Client: The target is a RimJ/RimL family protein N-acetyltransferase from Actinomycetes: MAAADPDADGPEDRTQRLDLYKPVVEDAVELHAILSDARLWTHYPTKRYTTMSQTAAALERWIAGWHADGLGTWVVRERVSGNVVGYGGCSLQGSKVWNLGYRFAVEAHGRGFATDLGKHAMQRAHARRPQTPIIASIVEHNPASAAVAVKLGMHQVHRGPDADNPAPSAIRLIYADAPLSEEELAAALR

The starting minibinder is: MSEEEIRMELAFEFVVEYYDFLMELGVTKEEIDSEEFKKLTKKVVKKFIKRFKKKHPDFDSKEMEKIVEKVKKKFKKKYKRVANK

Predicted complex (target, then binder):
Amino acid sequence: MAAADPDADGPEDRTQRLDLYKPVVEDAVELHAILSDARLWTHYPTKRYTTMSQTAAALERWIAGWHADGLGTWVVRERVSGNVVGYGGCSLQGSKVWNLGYRFAVEAHGRGFATDLGKHAMQRAHARRPQTPIIASIVEHNPASAAVAVKLGMHQVHRGPDADNPAPSAIRLIYADAPLSEEELAAALR
Amino acid sequence: MSEEEIRMELAFEFVVEYYDFLMELGVTKEEIDSEEFKKLTKKVVKKFIKRFKKKHPDFDSKEMEKIVEKVKKKFKKKYKRVANK
Repeated sequence: MAAADPDADGPEDRTQRLDLYKPVVEDAVELHAILSDARLWTHYPTKRYTTMSQTAAALERWIAGWHADGLGTWVVRERVSGNVVGYGGCSLQGSKVWNLGYRFAVEAHGRGFATDLGKHAMQRAHARRPQTPIIASIVEHNPASAAVAVKLGMHQVHRGPDADNPAPSAIRLIYADAPLSEEELAAALR
Repeated sequence: MSEEEIRMELAFEFVVEYYDFLMELGVTKEEIDSEEFKKLTKKVVKKFIKRFKKKHPDFDSKEMEKIVEKVKKKFKKKYKRVANK
């Protein structure tokens, strides 16, 4: 079989404006510049990455997820510049739901990249496991994330306390592209 | 631990240590290829491999060096994109 070379350097997939790369160890350098930017974490400041060890740990989890599930978080580059602009994709959570997540560098906000990536990631998730619903986990005080979820055709299926958030009254929303069973909702809330 | 898990551990530990070394010294993209920093980098790599060997004494030393060299080359290319910005 003329399968792709496992050592090939090209993107795993592409959209009109984005090149989507499976994560590799060396991505830590460019990703850390994004993940350590305090401006990205105003809605959840304790999630900010302040050490390379934290960035390395995230990358390790993303690599393992791709290996286990065949789809996961991409490192996202803008096609015209070649620059890393963020990361995101659908990753399998609790073997029950696809979790759509993403984050873009502040300089990449307002350019439609989140919607572009989200549409593509959802298509890939549906192609890989058509019976598995896609969810997005959002804090209520971040309305831009909810707006992207709505643009992607998702609707709110849960509202409740966000126990892990340091803000004292933080509310967690789950958006989904299909109704969730009790087991699927439990997986989404993990 | 599987051999693949040890290779992954090696690569990530090296990236963390090498990044921290470069940041502590404030190494610029122009300096990273200088003879001075090539010599310092060789010392960092040597020290790292000695320490990693103690954790995994049965893992092939030549394979460790090969992996670290490959990671170092790719890391350096990406570091030059973000350094001094």

Consultant: Every structure and outcome here is a computed prediction, with no measurement behind it.

Client: The first candidate mutates the binder with A11T and V71S. A11, in helix 1, rests on target V25, while V71, in helix 3, only grazes target E26. Does it gain or lose predicted affinity?

Consultant: It is predicted to gain a great deal, and becomes the baseline. T11 keeps the contact with target V25, and S71 hydrogen-bonds to target E26. A hydroxyl probably suits that carboxylate better than valine's methyl groups do, though the mutations share the credit.

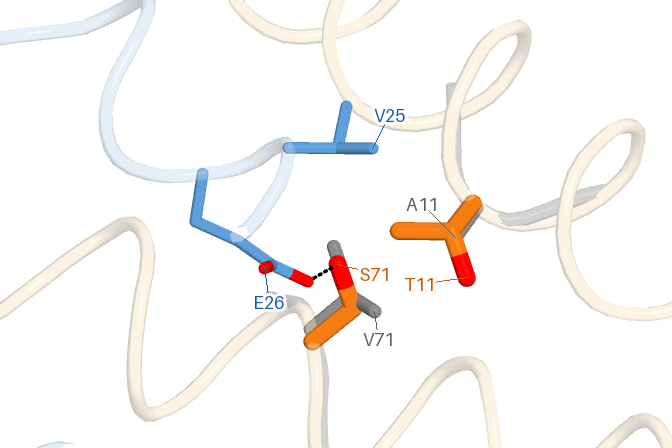
A11T and V71S beside target V25 and E26, with old side chains gray, new ones orange and target residues blue. Each close-up shows one of several predicted models, with close polar atoms joined by dashes; a bond that most other predictions lack is treated as absent in the text.

Client: Next come F12M, T41S and K74R. F12, in helix 1, touches target S53, A56 and A57; T41, in helix 2, has no lasting contact; K74, in helix 3, lies against target E26. Is this candidate expected to bind less well?

Consultant: No, it is expected to bind better, so all three mutations join the baseline. M12 fits against target V25, A56, A57 and E60. R74 forms salt bridges with target D7 and E26 and touches target V24. Flexible methionine may follow the surface better than a rigid ring, and arginine's broad charged tip can span neighboring acids.

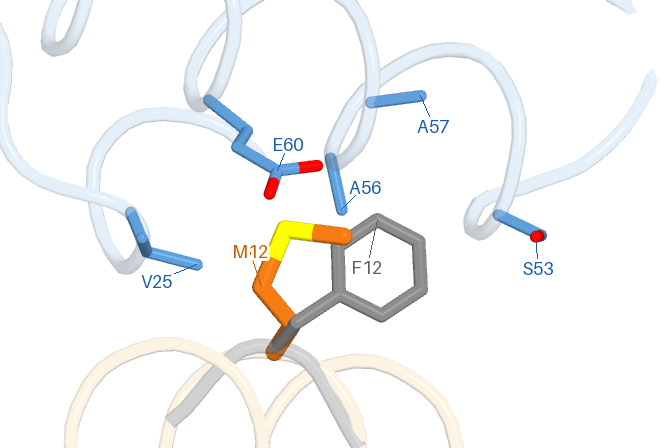
F12M among target V25, S53, A56, A57 and E60.

Client: Take K70Y, S71Y and R81Y, all in helix 3. K70 brushes target D5, S71 bonds to target E26, and R81 pairs with target E30 and hydrogen-bonds to the target's N83 and G82 backbone. Which is modelled to bind more tightly, candidate or baseline?

Consultant: The baseline, by a wide predicted margin. The candidate has no reliable placement, so contacts cannot explain it. Bulky rings may crowd out the polar interactions.

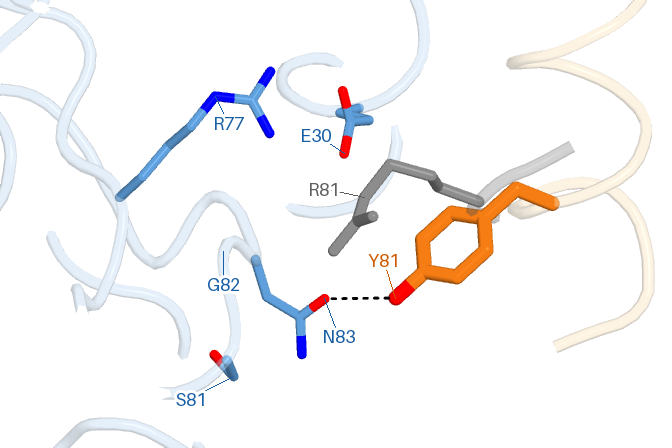
R81Y with target E30, R77, G82 and N83.

Client: What about T11P and S71V, where T11 meets target V25 and S71 bonds to target E26? Is predicted binding up, down or flat?

Consultant: Sharply down. P11 hardly reaches target V25, and V71 touches target E26 without the hydrogen bond. Proline may also distort helix 1, since it cannot donate a backbone hydrogen bond.

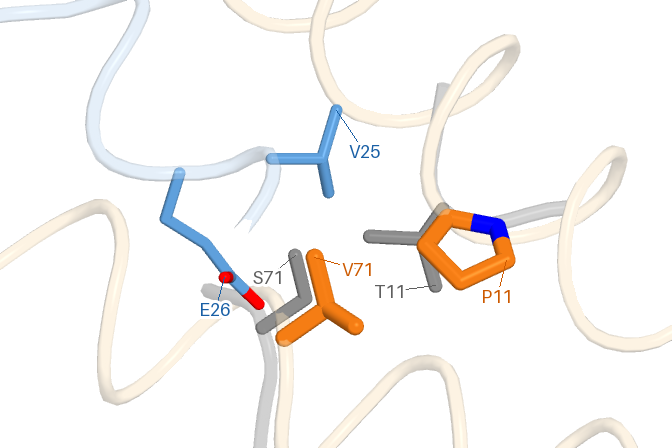
T11P and S71V with target V25 and E26.

Client: Binder R74 bridges target D7 and E26, and binder K78, a turn along, bridges target D27 and E30. Following R74K and K78N, how does the candidate compare with the baseline?

Consultant: It is predicted to bind worse. K74 still touches target E26, and N78 hydrogen-bonds to that residue's backbone, but neither makes a salt bridge. A neutral bond seems a poor substitute for charge pairing on this acidic patch.

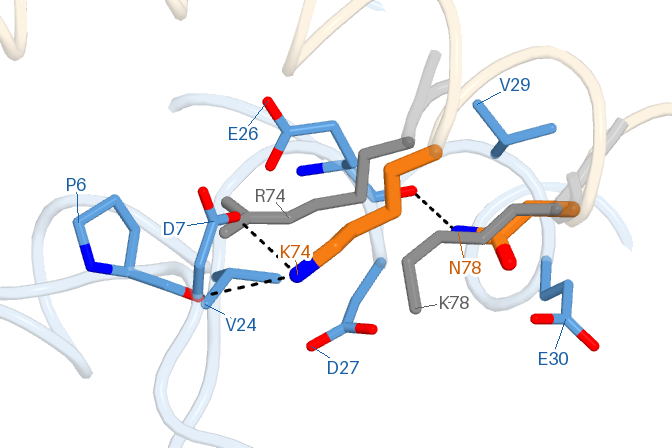
K78N and R74K near target D7, E26, D27 and E30.

Client: Which way does computed affinity move with M12V and K78V? M12 spans target V25, A56, A57 and E60, and K78 pairs with target D27 and E30.

Consultant: The prediction moves steeply downward. V12 loses both target alanines, and V78 touches target V29 and E30 with no salt bridges. Valine is probably too short for the first site and lacks the charge for the second.

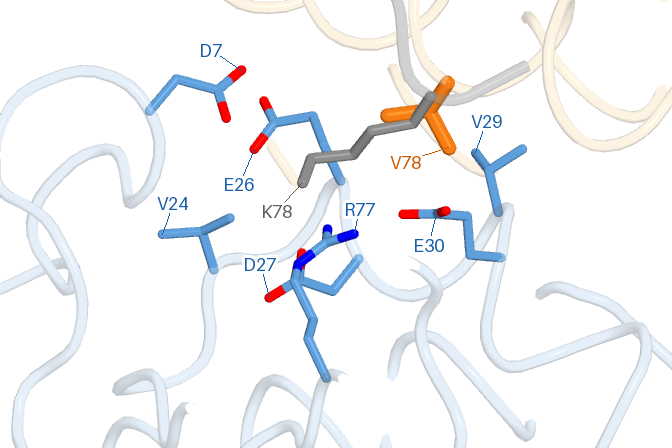
K78V near target E26, D27, V29 and E30.

Client: Now combine T11P, M12F and S71V. T11 and M12 share target V25, and S71 bonds to target E26. Is affinity predicted to be gained or lost?

Consultant: A large loss is predicted. The binder shifts: P11 touches target V25, F12 reaches target L59 and I63, and V71 meets target V29. Binder M8 leaves target V25, E60 and I63, suggesting that helix 1 sits less snugly.

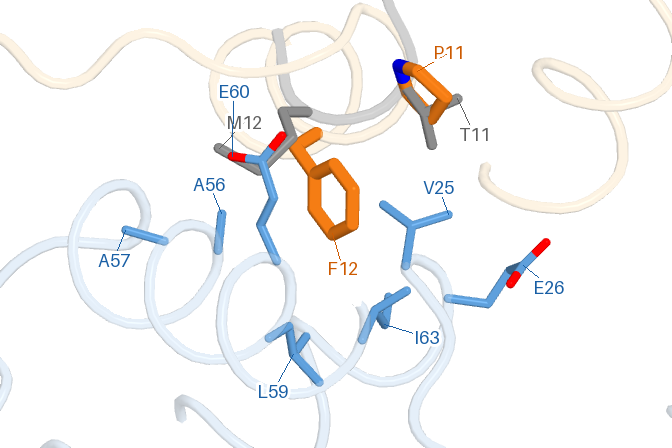
M12F and T11P with target V25, A56, L59, E60 and I63.

Client: Consider M12F, V15I and F75Y. M12 covers the patch around target A56, V15 in helix 1 meets target V25 and E26, and F75 in helix 3 leans on target V29. Is this modelled to bind less well than the baseline?

Consultant: Yes, far less well, with no dependable bound arrangement. Each mutation adds bulk, so crowding is plausible, but there are no contacts to confirm it.

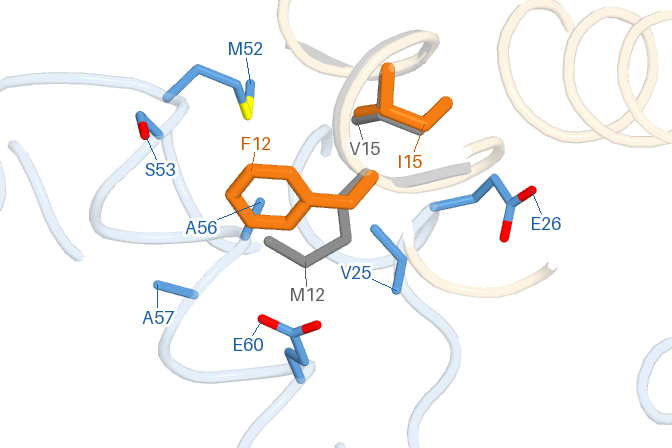
M12F and V15I with target V25, E26, M52 and A56.

Client: In helix 1, binder E4 skims target H67, and binder Y19 lies on target H32 and M52. With E4L and Y19W, does the candidate or the baseline bind more tightly in the prediction?

Consultant: Neither; they look equivalent, so the baseline stays. L4 remains peripheral, and W19 keeps tyrosine's partners while adding target V29. There appears to be room for a larger ring, without a clear reward.

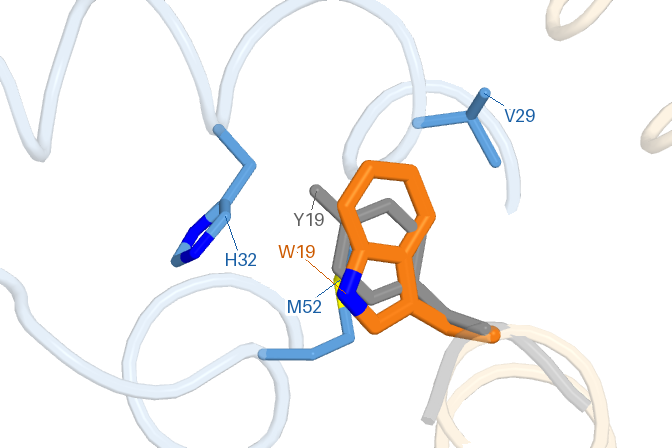
Y19W beside target V29, H32 and M52.

Client: Then R74K, Y79R and R81M, in helix 3. R74 pairs with target D7 and E26, Y79 covers target V29, and R81 engages target E30, G82 and N83. Up, down or flat?

Consultant: Predicted binding is far down, and the binder shifts. K74 retains a salt bridge only to target D7, while R79 and M81 find no lasting partner. Charged arginine may be a poor cover for nonpolar target V29, although its effect is not isolated.

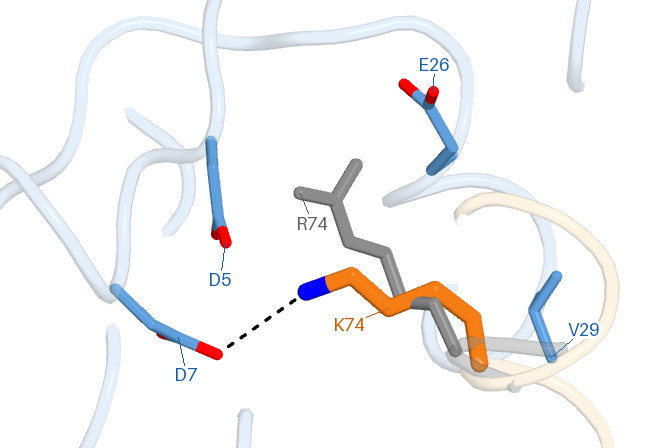
R74K near target D5, D7, E26 and V29, with the old binder laid onto the new pose.

Client: Binder T11 and V15 both sit against target V25, and binder D20 just reaches target M52. After T11F, V15Y and D20L, how does binding compare with the baseline?

Consultant: It is computed to be much worse, and no trustworthy placement emerges. My guess is that aromatic rings overfill the space the small residues occupy.

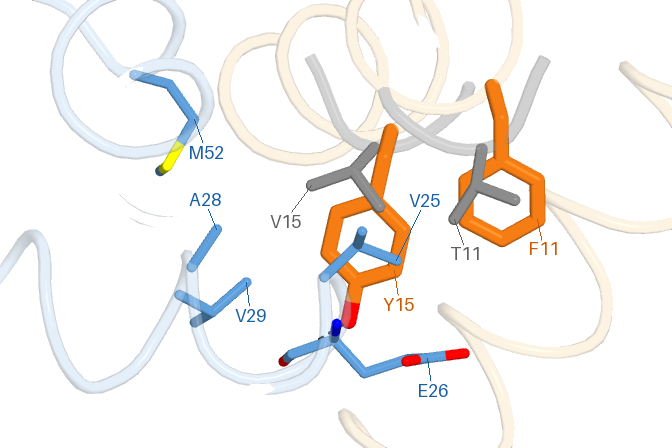
V15Y and T11F with target V25, E26, A28, V29 and M52.

Client: Where does expected affinity go with M8K, M12F and S71V? M8, in helix 1, touches target V25, E60 and I63, M12 also reaches target V25, and S71 bonds to target E26.

Consultant: Downward. K8 merely grazes target E60, F12 misses target V25, and V71 cannot make serine's hydrogen bond. Lysine forms no salt bridge despite the nearby acid, so the lost nonpolar contact probably goes uncompensated.

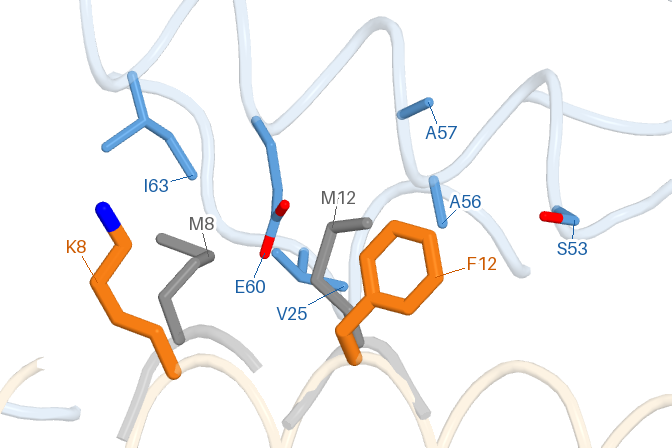
M12F and M8K with target V25, A56, A57, E60 and I63.

Client: Another candidate has M12Y, Y19D and R74K. M12 lies by target A56 and A57, Y19 on target H32 and M52, and R74 by target D7 and E26. Is its predicted binding weaker?

Consultant: Yes, much weaker, and its position is too uncertain to read contacts from. Tyrosine may fit poorly at 12, and a short, charged aspartate is unlikely to cover target M52 as a ring does.

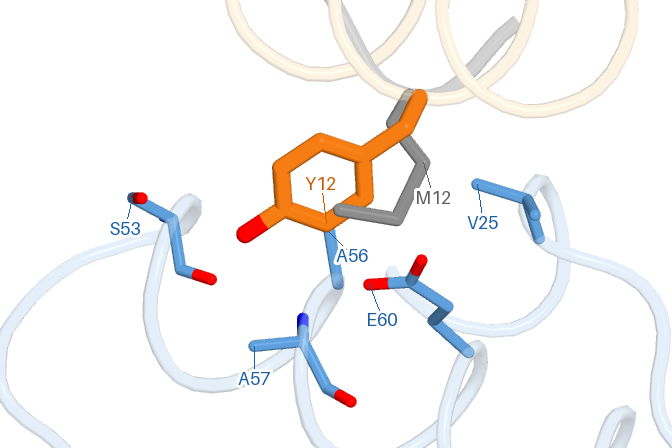
M12Y near target V25, A56, A57 and E60, with the variant laid onto the earlier design's pose.

Client: Compare T11V, F75V and R81V with the baseline, where T11 touches target V25, F75 touches target V29, and R81 bonds to target E30, G82 and N83. Which is expected to bind more tightly?

Consultant: Neither; the predictions are about level, and the baseline stands. V11 keeps target V25, V75 meets target E26 and V29, and V81 scarcely reaches target E30. Valine resembles threonine in shape, which may explain its fit at 11. R81's bonds appear dispensable, at least in this combination.

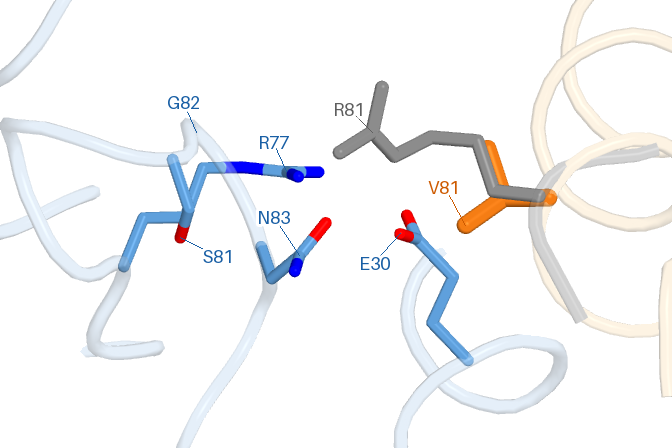
R81V with target E30, R77, G82 and N83.

Client: And E4L, T11F and R81L? E4 is at the fringe by target H67, T11 is on target V25, and R81 pairs with target E30. Is modelled binding up, down or flat?

Consultant: A long way down. F11 presses on target V25 and E26, while binder M8 loses target V25 and E60. L4 and L81 make little or no contact. Since E4L and the loss of R81 are tolerated elsewhere, the bulk of F11 is the likeliest cause.

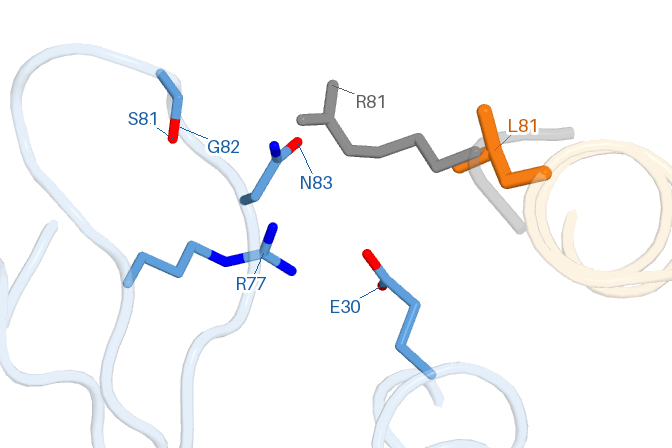
R81L with target E30, R77, G82 and N83.

Client: Binder T11 touches target V25, binder K54 in helix 2 has no stable partner, and binder Y79 covers target V29. Following T11R, K54A and Y79L, how does the candidate compare?

Consultant: It is expected to bind worse than the baseline. R11 keeps target V25 and adds a salt bridge to target E26, L79 keeps target V29, and A54 stays clear. Binder R74 loses target V24, hinting at crowding, but the contacts do not fully explain the drop.

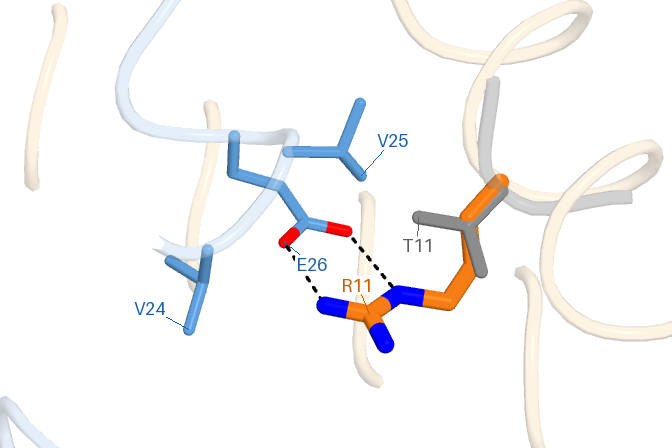
T11R beside target V24, V25 and E26.

Client: Which direction does predicted affinity take with M12L and N84D? M12 touches target V25, A56, A57 and E60, while N84, in a loop, has no regular contact.

Consultant: It stays about where it is, and the baseline is kept. L12 retains those partners except target A57, and D84 remains off the interface. Leucine seems a reasonable nonpolar stand-in for methionine.

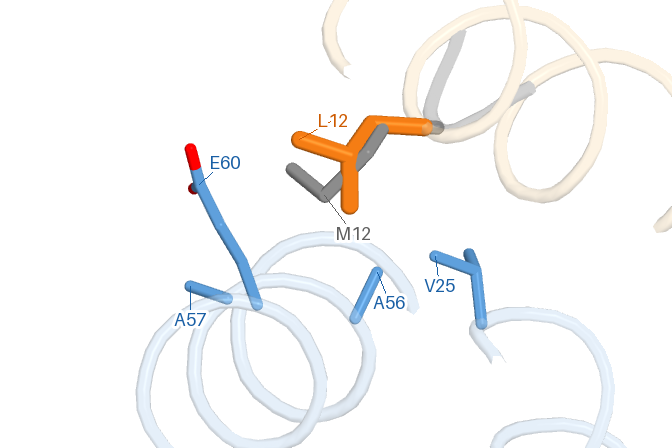
M12L with target V25, A56, A57 and E60.

Client: Which design is best overall?

Consultant: The one carrying A11T, F12M, T41S, V71S and K74R. It is predicted to bind far better than the start, with a confidently modelled interface: MSEEEIRMELTMEFVVEYYDFLMELGVTKEEIDSEEFKKLSKKVVKKFIKRFKKKHPDFDSKEMEKIVEKSKKRFKKKYKRVANK

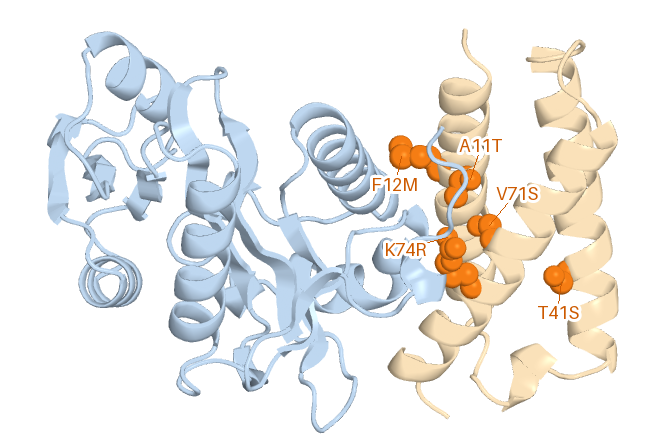
The final complex, with the target pale blue, the binder pale orange and side chains that differ from the start as orange spheres.

Client: So what does this target want from a binder?

Consultant: The predictions favor nonpolar contact from helix 1 and polar pairing from helix 3, though grouped mutations leave individual roles inferred. Around target V25, they favor methionine at binder position 8, threonine or valine at 11, methionine or leucine at 12, and valine at 15. Tyrosine or tryptophan at 19 covers target H32 and M52.

On helix 3, they favor S71 bonding to target E26, with R74 and K78 pairing with target D7, E26, D27 and E30. Binder positions 75 and 79 supply nonpolar surface for target V29, while 81 looks more forgiving. They disfavor proline or bulk at 11, rings or valine at 12, larger residues at 15, charge at 8, 19 or 79, and giving up the polar bonds at 71, 74 and 78.